Q: One asparagine on a helix of adenylosuccinate synthetase lies against both CDR-H1 and CDR-H3 of an antibody Fv. How does the Fv sit around it?

The target is: MTLTNVVLCSLALTKLDILDVLDEIKIGVAYKLGGKRIPYFPANQEILQKVEVEYETMPGWKTDTTGARKWEDLPPKAQNYIRCVENHVGVPVKWVGVGKSRESMIQLF

The starting Fv is: VH: QVHLEESGGGLVKPGGSLRLSCVASGFNFRVHDMSWIRQAPGKGLEWLSYIYRDGSPASNADSMKGRFTISRDNARSSLYLQVHSLRVEDTAVYYCARHFYYPNGDSGTLDHWGQGTLVTVSS VL: QSALTQPPSASGTPGQRVTISCSGSSSNIGAYDVHWYQQLPGTAPKLLIYSNSRRPSGVPDRFSGSRSGTSASLAISGLRSEDEADYYCAAEGEKINSEVFGTGTKVTVL

Here is the predicted structure of the unmutated complex.
């Protein structure tokens, strides 16, 4: 049996503040390749370009996040959104952007 | 296929120690918080401990009484529970379970469980 | 933390509807979503209902859940022999990231 190394990457979720006003937010819950649901986020860049995302909706947080600078500043529903993205995508979120400036990038780990 | 497999259970005498392991496969272990849960023979489920994805301990049940230490090794996709000063009432099947966050939830759920490993404390 | 209170048993004949109550407090069920787990004999628990009323993929729609105030309920309609199992409710407890399970209900199909 040959062990396969998994290449781990991390995500930046930019412009989270754009979602602040929404009543409902669409969240990716599955990946499709050629119309067929796949269980893992692909590591291959060529395959990744062909992936489609299946969405579900969740309630929006309706709270201004632009002043947030650390995880604890984010509304609970925004925290849940980020955790939900991580769990469904299978890739950790390292940065969250809540504005245009670099100081509005929240580093989570 | 999401899979969790516990090991390290066995027969120990009161006062003894064990290290329980849980190996994860089929998902990215490092994006999930994890818990240990136990079930004494003929009894209900008892949550024991919660650990964050980064390895920091989050919360422990009062029943742990400082005798149980949760840890994880994300590079090995493994969760651990070090149990010390075992007592007869610690006899149980010990499960690991992963937390999963759904879009319409306000907390994580234990969406996948291992098969459990039996710890028997007896003289 | 006290366990959530469930009746120790419930029973029905095939095709009947069985309901299982789960009682907690303002610090658990009153504040957080309720989840339900099914434990078939000799097996590990399996997630049955999440977020009060939602079914994960693969759980038949004859299983339904609800939450009101500090109580929750699981209903099994169209009872089948394979539903004979122990059922546990769960919610986040008073401490952050703690879990509280119910006392468990054994469902018997007569």
């Amino acid at each position: 049996m040959t062990l396969t190394n998994v290449v781990l990457c991390s995500l930046a979720l930019t412009k989270l503040d754009i979602l602040d006003v929404l009543d409902e937010i669409k969240i990716g819950v599955a990946y499709k390749l050629g119309g067929k649901r796949i269980p893992y986020f692909p590591a291959n860049q060529e395959i990744l370009q062909k992936v489609e995302v299946e969405y579900e909706t969740m309630p929006g947080w309706k709270t201004d996040t632009t002043g947030a600078r650390k995880w604890e500043d984010l509304p609970p529903k925004a925290q849940n959104y980020i955790r939900c993205v991580e769990n469904h995508v299978g890739v950790p979120v390292k940065w969250v952007g809540v504005g245009k400036s670099r100081e509005s990038m929240i580093q989570l780990f | 296929q999401v899979h969790l497999e516990e090991s390290g259970g066995g027969l120990v005498k009161p006062g003894g120690s064990l290290r329980l392991s849980c190996v994860a496969s089929g998902f990215n272990f490092r994006v999930h918080d994890m818990s240990w849960i136990r079930q004494a023979p003929g009894k209900g489920l008892e949550w024991l401990s919660y650990i964050y994805r980064d390895g920091s301990p989050a919360s422990n049940a009062d029943s742990m009484k400082g005798r149980f230490t949760i840890s994880r090794d994300n590079a090995r996709s493994s969760l651990y529970l070090q149990v010390h000063s075992l007592r007869v009432e610690d006899t149980a099947v010990y499960y690991c379970a992963r937390h999963f966050y759904y879009p319409n939830g306000d907390s994580g759920t234990l969406d996948h469980w291992g098969q459990g490993t039996l710890v028997t404390v007896s003289s | 933390q006290s366990a959530l209170t469930q009746p120790p048993s419930a029973s029905g004949t095939p095709g009947q509807r069985v309901t299982i109550s789960c009682s907690g407090s303002s610090s658990n069920i009153g504040a957080y979503d309720v989840h339900w787990y099914q434990q078939l004999p000799g097996t590990a628990p399996k997630l049955l209902i999440y977020s009060n009323s939602r079914r994960p993929s693969g759980v038949p729609d004859r299983f339904s859940g609800s939450r009101s105030g500090t109580s929750a309920s699981l209903a099994i309609s169209g009872l089948r022999s394979e539903d004979e199992a122990d059922y546990y409710c769960a919610a986040e407890g008073e401490k952050i990231n703690s879990e509280v399970f119910g006392t468990g209900t054994k469902v018997t199909v007569l």

A: Every structure and outcome here is a computed prediction, not a measurement. Numbering runs sequentially along each chain, with HC for the heavy chain and LC for the light. The asparagine is target Asn87, which hydrogen-bonds to the backbones of HC Val31 and HC Tyr101. Nearby, CDR-H2 meets target Arg83 and Glu86, while CDR-H3 reaches toward the strands carrying target Ile27 and Glu56.

Q: In the first trial, with tyrosine in place of HC Phe100, does binding go down?

A: Yes, predicted binding goes down, so the start remains the working design. This CDR-H3 phenylalanine rests against target Asn87 and His88. The added hydroxyl may not fit there, but the variant has no reliable pose to confirm that.

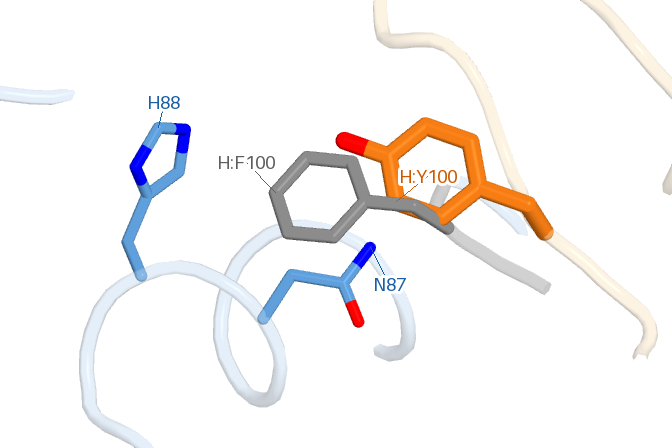
Tyrosine in place of HC Phe100 near target Asn87 and His88, with the old side chain gray, the new one orange and target residues blue. The close-ups each come from a single predicted structure, whose polar contacts are dashed; the text goes by what most predictions agree on, which may be fewer bonds.

Q: Do valines in place of HC Arg30 and HC Tyr101 weaken the interaction?

A: Yes, they greatly weaken the modelled interaction, and both are dropped. HC Arg30 has no stable partner, whereas HC Tyr101 lies against target Arg83 and Cys84. Losing that broad ring is the likelier cause, though the changes come together and the variant cannot be placed confidently.

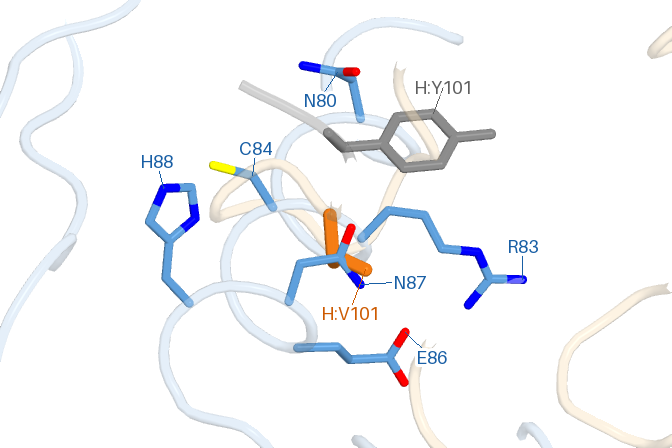
Valine in place of HC Tyr101, overlaid on the earlier pose near target Arg83, Cys84 and Asn87.

Q: Rate tryptophan in place of HC Pro103: helps, hurts, or neutral?

A: It helps predicted binding and enters the working design. At this CDR-H3 position, proline touches target Ile27, Glu56 and Cys84. Tryptophan keeps those, extends to target Val29, Met58, Val85 and His88, and hydrogen-bonds to that histidine. Its large ring seems to fill a mostly hydrophobic pocket while offering an NH to a polar neighbour. Elsewhere, HC Arg30 gains contact with target Pro92, and HC Tyr101 with target Asn80.

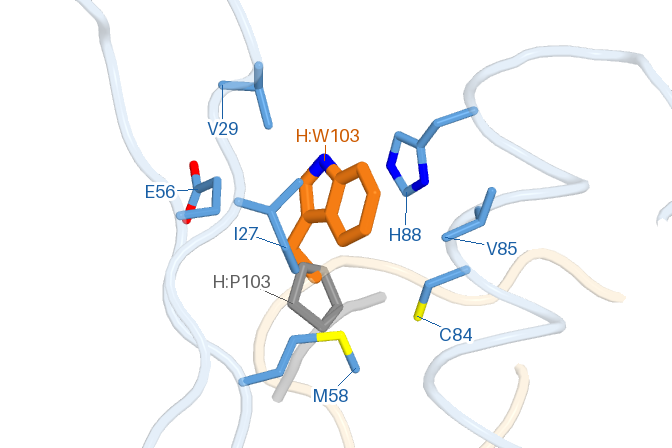
Tryptophan in place of HC Pro103 among target Ile27, Val29, Met58, Cys84 and His88.

Q: Does lysine in place of HC Arg53, with methionine in place of HC Tyr101, do anything to binding at all?

A: Yes, it sharply weakens predicted binding, and neither change stays. The CDR-H2 arginine forms a salt bridge with target Glu86 and a hydrogen bond to the backbone of target Val93, while the tyrosine covers the helix. Both replacements give up flat, rigid groups, but without a dependable pose the blame cannot be divided.

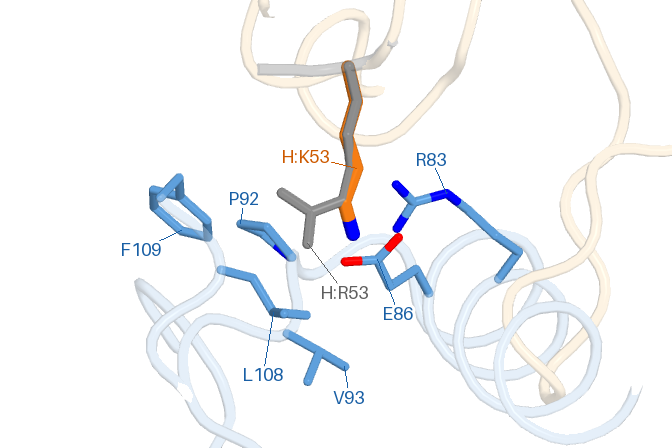
Lysine in place of HC Arg53, overlaid on the earlier pose near target Arg83, Glu86 and Val93.

Q: If built, would a variant with phenylalanine in place of HC Asn28 and threonine in place of HC Gly105 beat the working design?

A: Probably not; it is predicted to fall short. In CDR-H1, phenylalanine leans on target Gly90 but loses asparagine's hydrogen bond to that backbone. Threonine only grazes target Met58 and Asn80, where glycine's backbone bonds to the latter. Either lost bond could matter.

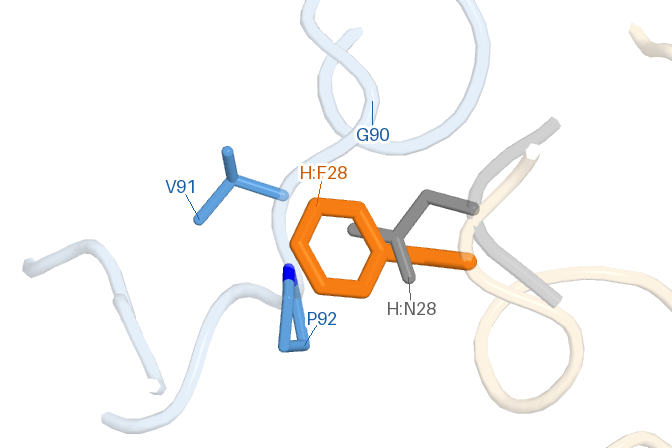
Phenylalanine in place of HC Asn28 beside target Gly90, Val91 and Pro92.

Q: My colleague thinks leucine in place of HC Asn28 binds more poorly than the working design. Is that true?

A: Yes, the prediction agrees with your colleague. Leucine touches target Gly90, but its side chain cannot hydrogen-bond. Despite some gains elsewhere, HC Val31 loses contact with target Glu86 and Gly90, and HC Trp103 loses its bond to target His88. The asparagine may help position the wider interface.

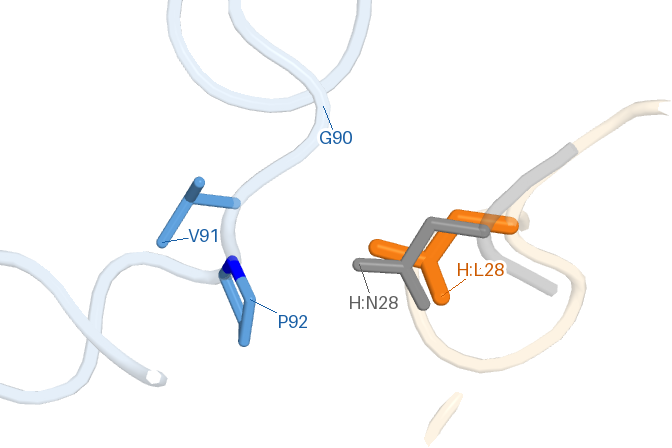
Leucine in place of HC Asn28 beside target Gly90, Val91 and Pro92.

Q: With tryptophan in place of HC Val31 and tyrosine in place of HC Gly105, does binding go down?

A: Yes, computed binding falls steeply, and the pair is discarded. The valine nestles against target Glu86, Gly90, Val91 and Pro92, and the glycine lies by target Asn80. Big rings could crowd either spot, although no trustworthy pose emerges to show it.

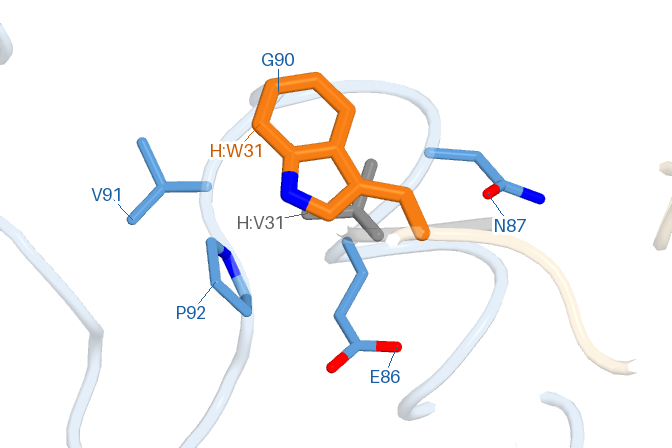
Tryptophan in place of HC Val31 near target Glu86, Asn87, Gly90, Val91 and Pro92.

Q: Does leucine in place of HC Asn104 weaken the interaction?

A: Yes, it weakens the predicted interaction, so asparagine stays. Both residues merely brush the strand around target Thr57, which explains little. The cost may be indirect: HC Trp103 trades target Met58 for Tyr81, and HC Arg30 leaves target Pro92.

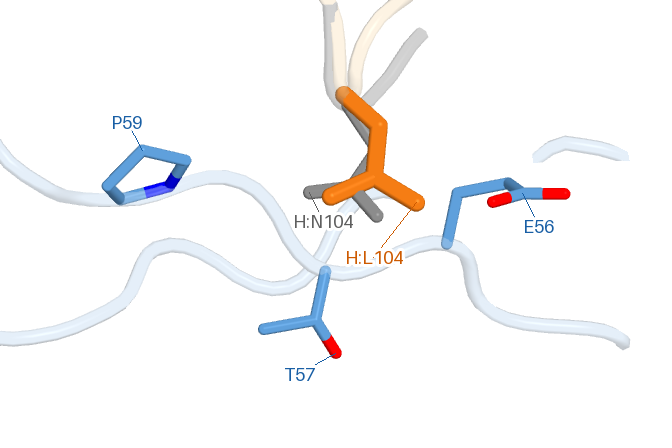
Leucine in place of HC Asn104 near target Glu56, Thr57 and Pro59.

Q: How does glutamine in place of HC His32 rate: helps, hurts, or neutral?

A: It hurts modelled binding and is not kept. The CDR-H1 histidine rests on target Asn87. Glutamine hydrogen-bonds to that residue instead, but the backbone of HC Val31 stops doing so, and HC Phe100 loses target His88. A new hydrogen bond apparently need not repay those it displaces.

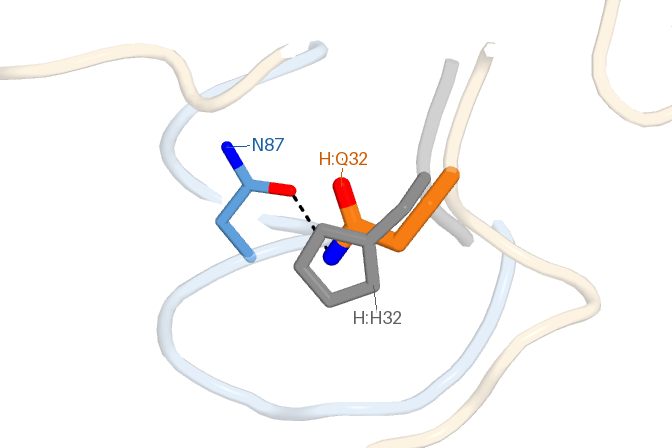
Glutamine in place of HC His32 beside target Asn87.

Q: Does phenylalanine in place of HC Trp103 do anything to binding?

A: Yes, it weakens predicted binding, so tryptophan remains. Phenylalanine reaches most of the same pocket but misses target Val85 and cannot hydrogen-bond to target His88. That suggests tryptophan's extra size, its NH, or both contribute.

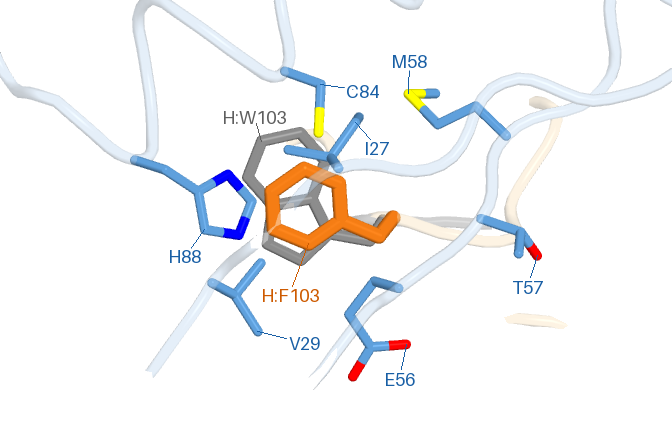
Phenylalanine in place of HC Trp103 among target Ile27, Val29, Met58, Cys84 and His88.

Q: Suppose a variant has alanine in place of HC Asp33 and valine in place of HC Gly105. Would it beat the working design?

A: Probably not; it is expected to fall far short. Alanine cannot keep the CDR-H1 aspartate's salt bridge to target Arg83, and branched valine may strain the loop where glycine bonds to target Asn80. The variant's placement is uncertain, and neither effect is isolated.

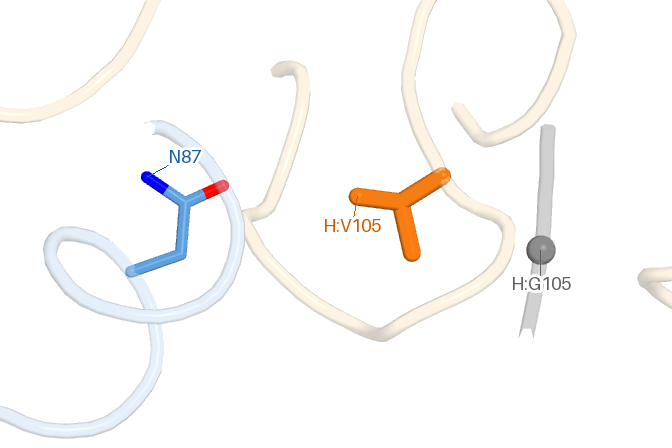
Valine in place of HC Gly105, overlaid on the earlier pose near target Asn87.

Q: Is my colleague justified in expecting poorer binding with serine in place of HC Trp103?

A: Yes, predicted binding is far poorer, and the working design stands. No convincing pose results, but serine is presumably too small and polar to span the pocket from target Ile27 to His88. Proline and phenylalanine also trail tryptophan, consistent with a need to fill that space.

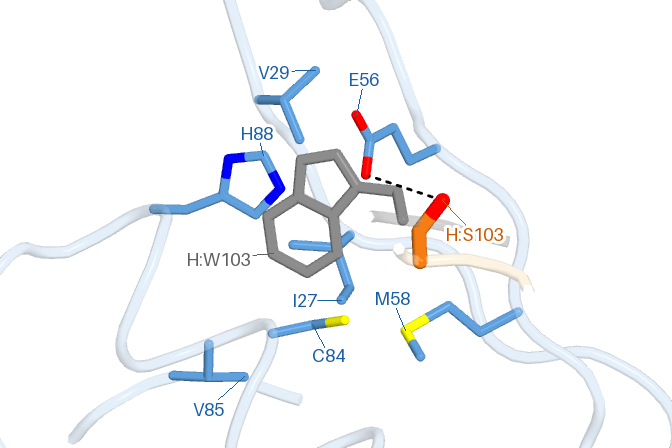
Serine in place of HC Trp103 among target Ile27, Val29, Met58, Val85 and His88.

Q: With methionine in place of HC Tyr102, does binding go down?

A: No, predicted binding goes up instead, and methionine joins the working design. Tyrosine only skims target Cys84 and His88; methionine does likewise and also brushes target Met58. A flexible, nonpolar chain may suit the pocket's edge, but the contacts do not explain the gain well. Some even disappear, including the salt bridge from HC Asp33 to target Arg83.

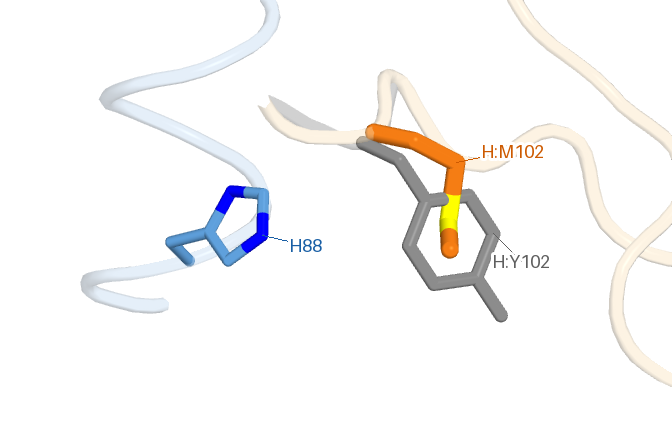
Methionine in place of HC Tyr102 near target His88.

Q: Do leucine in place of HC Arg30 and asparagine in place of HC Asp106 weaken the interaction?

A: No, the modelled interaction tightens, and both carry forward. Neither residue at HC position 30 holds a lasting target contact. In CDR-H3, aspartate grazes target Asn80, while asparagine also lightly reaches target Pro59 and Lys77. Each change removes a charge, but such faint contacts reveal neither the cause nor which change deserves credit.

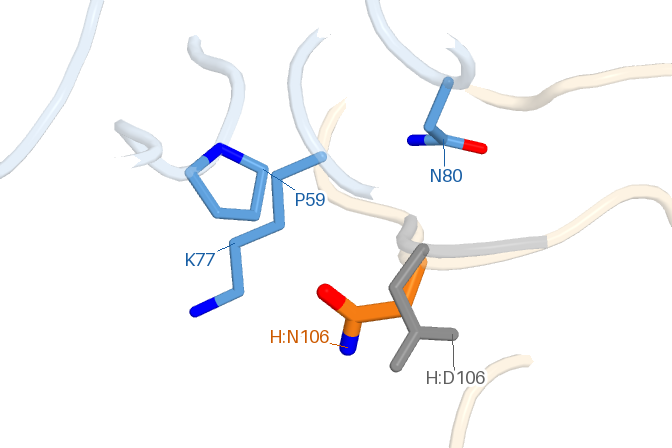
Asparagine in place of HC Asp106 near target Pro59, Lys77 and Asn80.

Q: Rate lysine in place of HC Arg53 on its own: helps, hurts, or neutral?

A: It hurts predicted binding, so arginine stays. Lysine keeps the salt bridge to target Glu86 and avoids the like charge of target Arg83, which pairs with HC Asp33 again. However, it loses arginine's packing against target Arg83, while HC Asn28 and HC Tyr101 lose packing against target Gly90 and Asn87, respectively. Arginine's shape seems to matter beyond its charge.

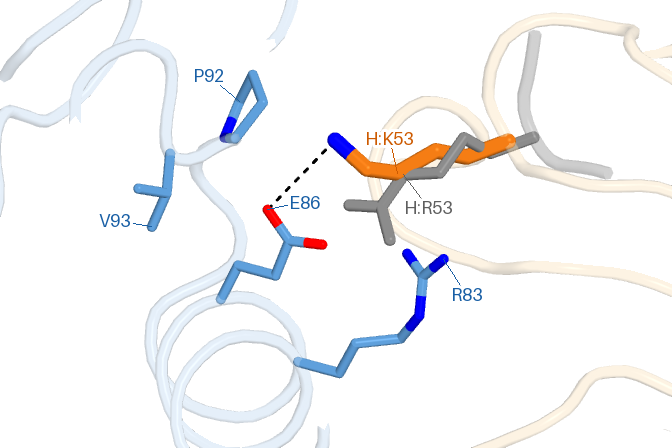
Lysine in place of HC Arg53 near target Arg83, Glu86, Pro92 and Val93.

Q: Which design is best overall?

A: The one carrying HC Leu30, Met102, Trp103 and Asn106, with the LC unchanged. Its predicted binding is far better than the start's, with moderate confidence in the interface.

Its sequence is: VH: QVHLEESGGGLVKPGGSLRLSCVASGFNFLVHDMSWIRQAPGKGLEWLSYIYRDGSPASNADSMKGRFTISRDNARSSLYLQVHSLRVEDTAVYYCARHFYMWNGNSGTLDHWGQGTLVTVSS VL: QSALTQPPSASGTPGQRVTISCSGSSSNIGAYDVHWYQQLPGTAPKLLIYSNSRRPSGVPDRFSGSRSGTSASLAISGLRSEDEADYYCAAEGEKINSEVFGTGTKVTVL

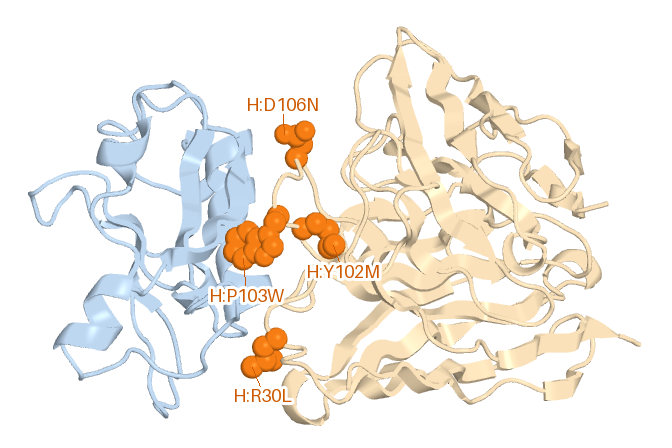
The whole final complex, with the target pale blue, the binder pale orange and side chains that differ from the start as orange spheres.

Q: What does this target want from a binder?

A: The predictions favor tryptophan at HC 103, filling the pocket by target Ile27, Val29 and Cys84 and hydrogen-bonding to target His88. Along the helix, they favor keeping the rings of HC His32, Phe100 and Tyr101 around target Asn87, with HC Arg53 pairing with target Glu86. Small polar side chains suit the edges: HC Asn28 bonds to the backbone of target Gly90, and in the final design HC Asn104 bonds to target Thr57. Methionine is preferred to tyrosine at HC 102.

Compact HC Val31 and Gly105 and uncharged HC Leu30 and Asn106 also look favorable, though, as with HC Tyr101, the evidence comes only from paired changes. The predictions argue against shrinking the pocket residue, adding bulk where the binder's backbone meets the target, and replacing the hydrogen-bonding asparagines with hydrophobic side chains.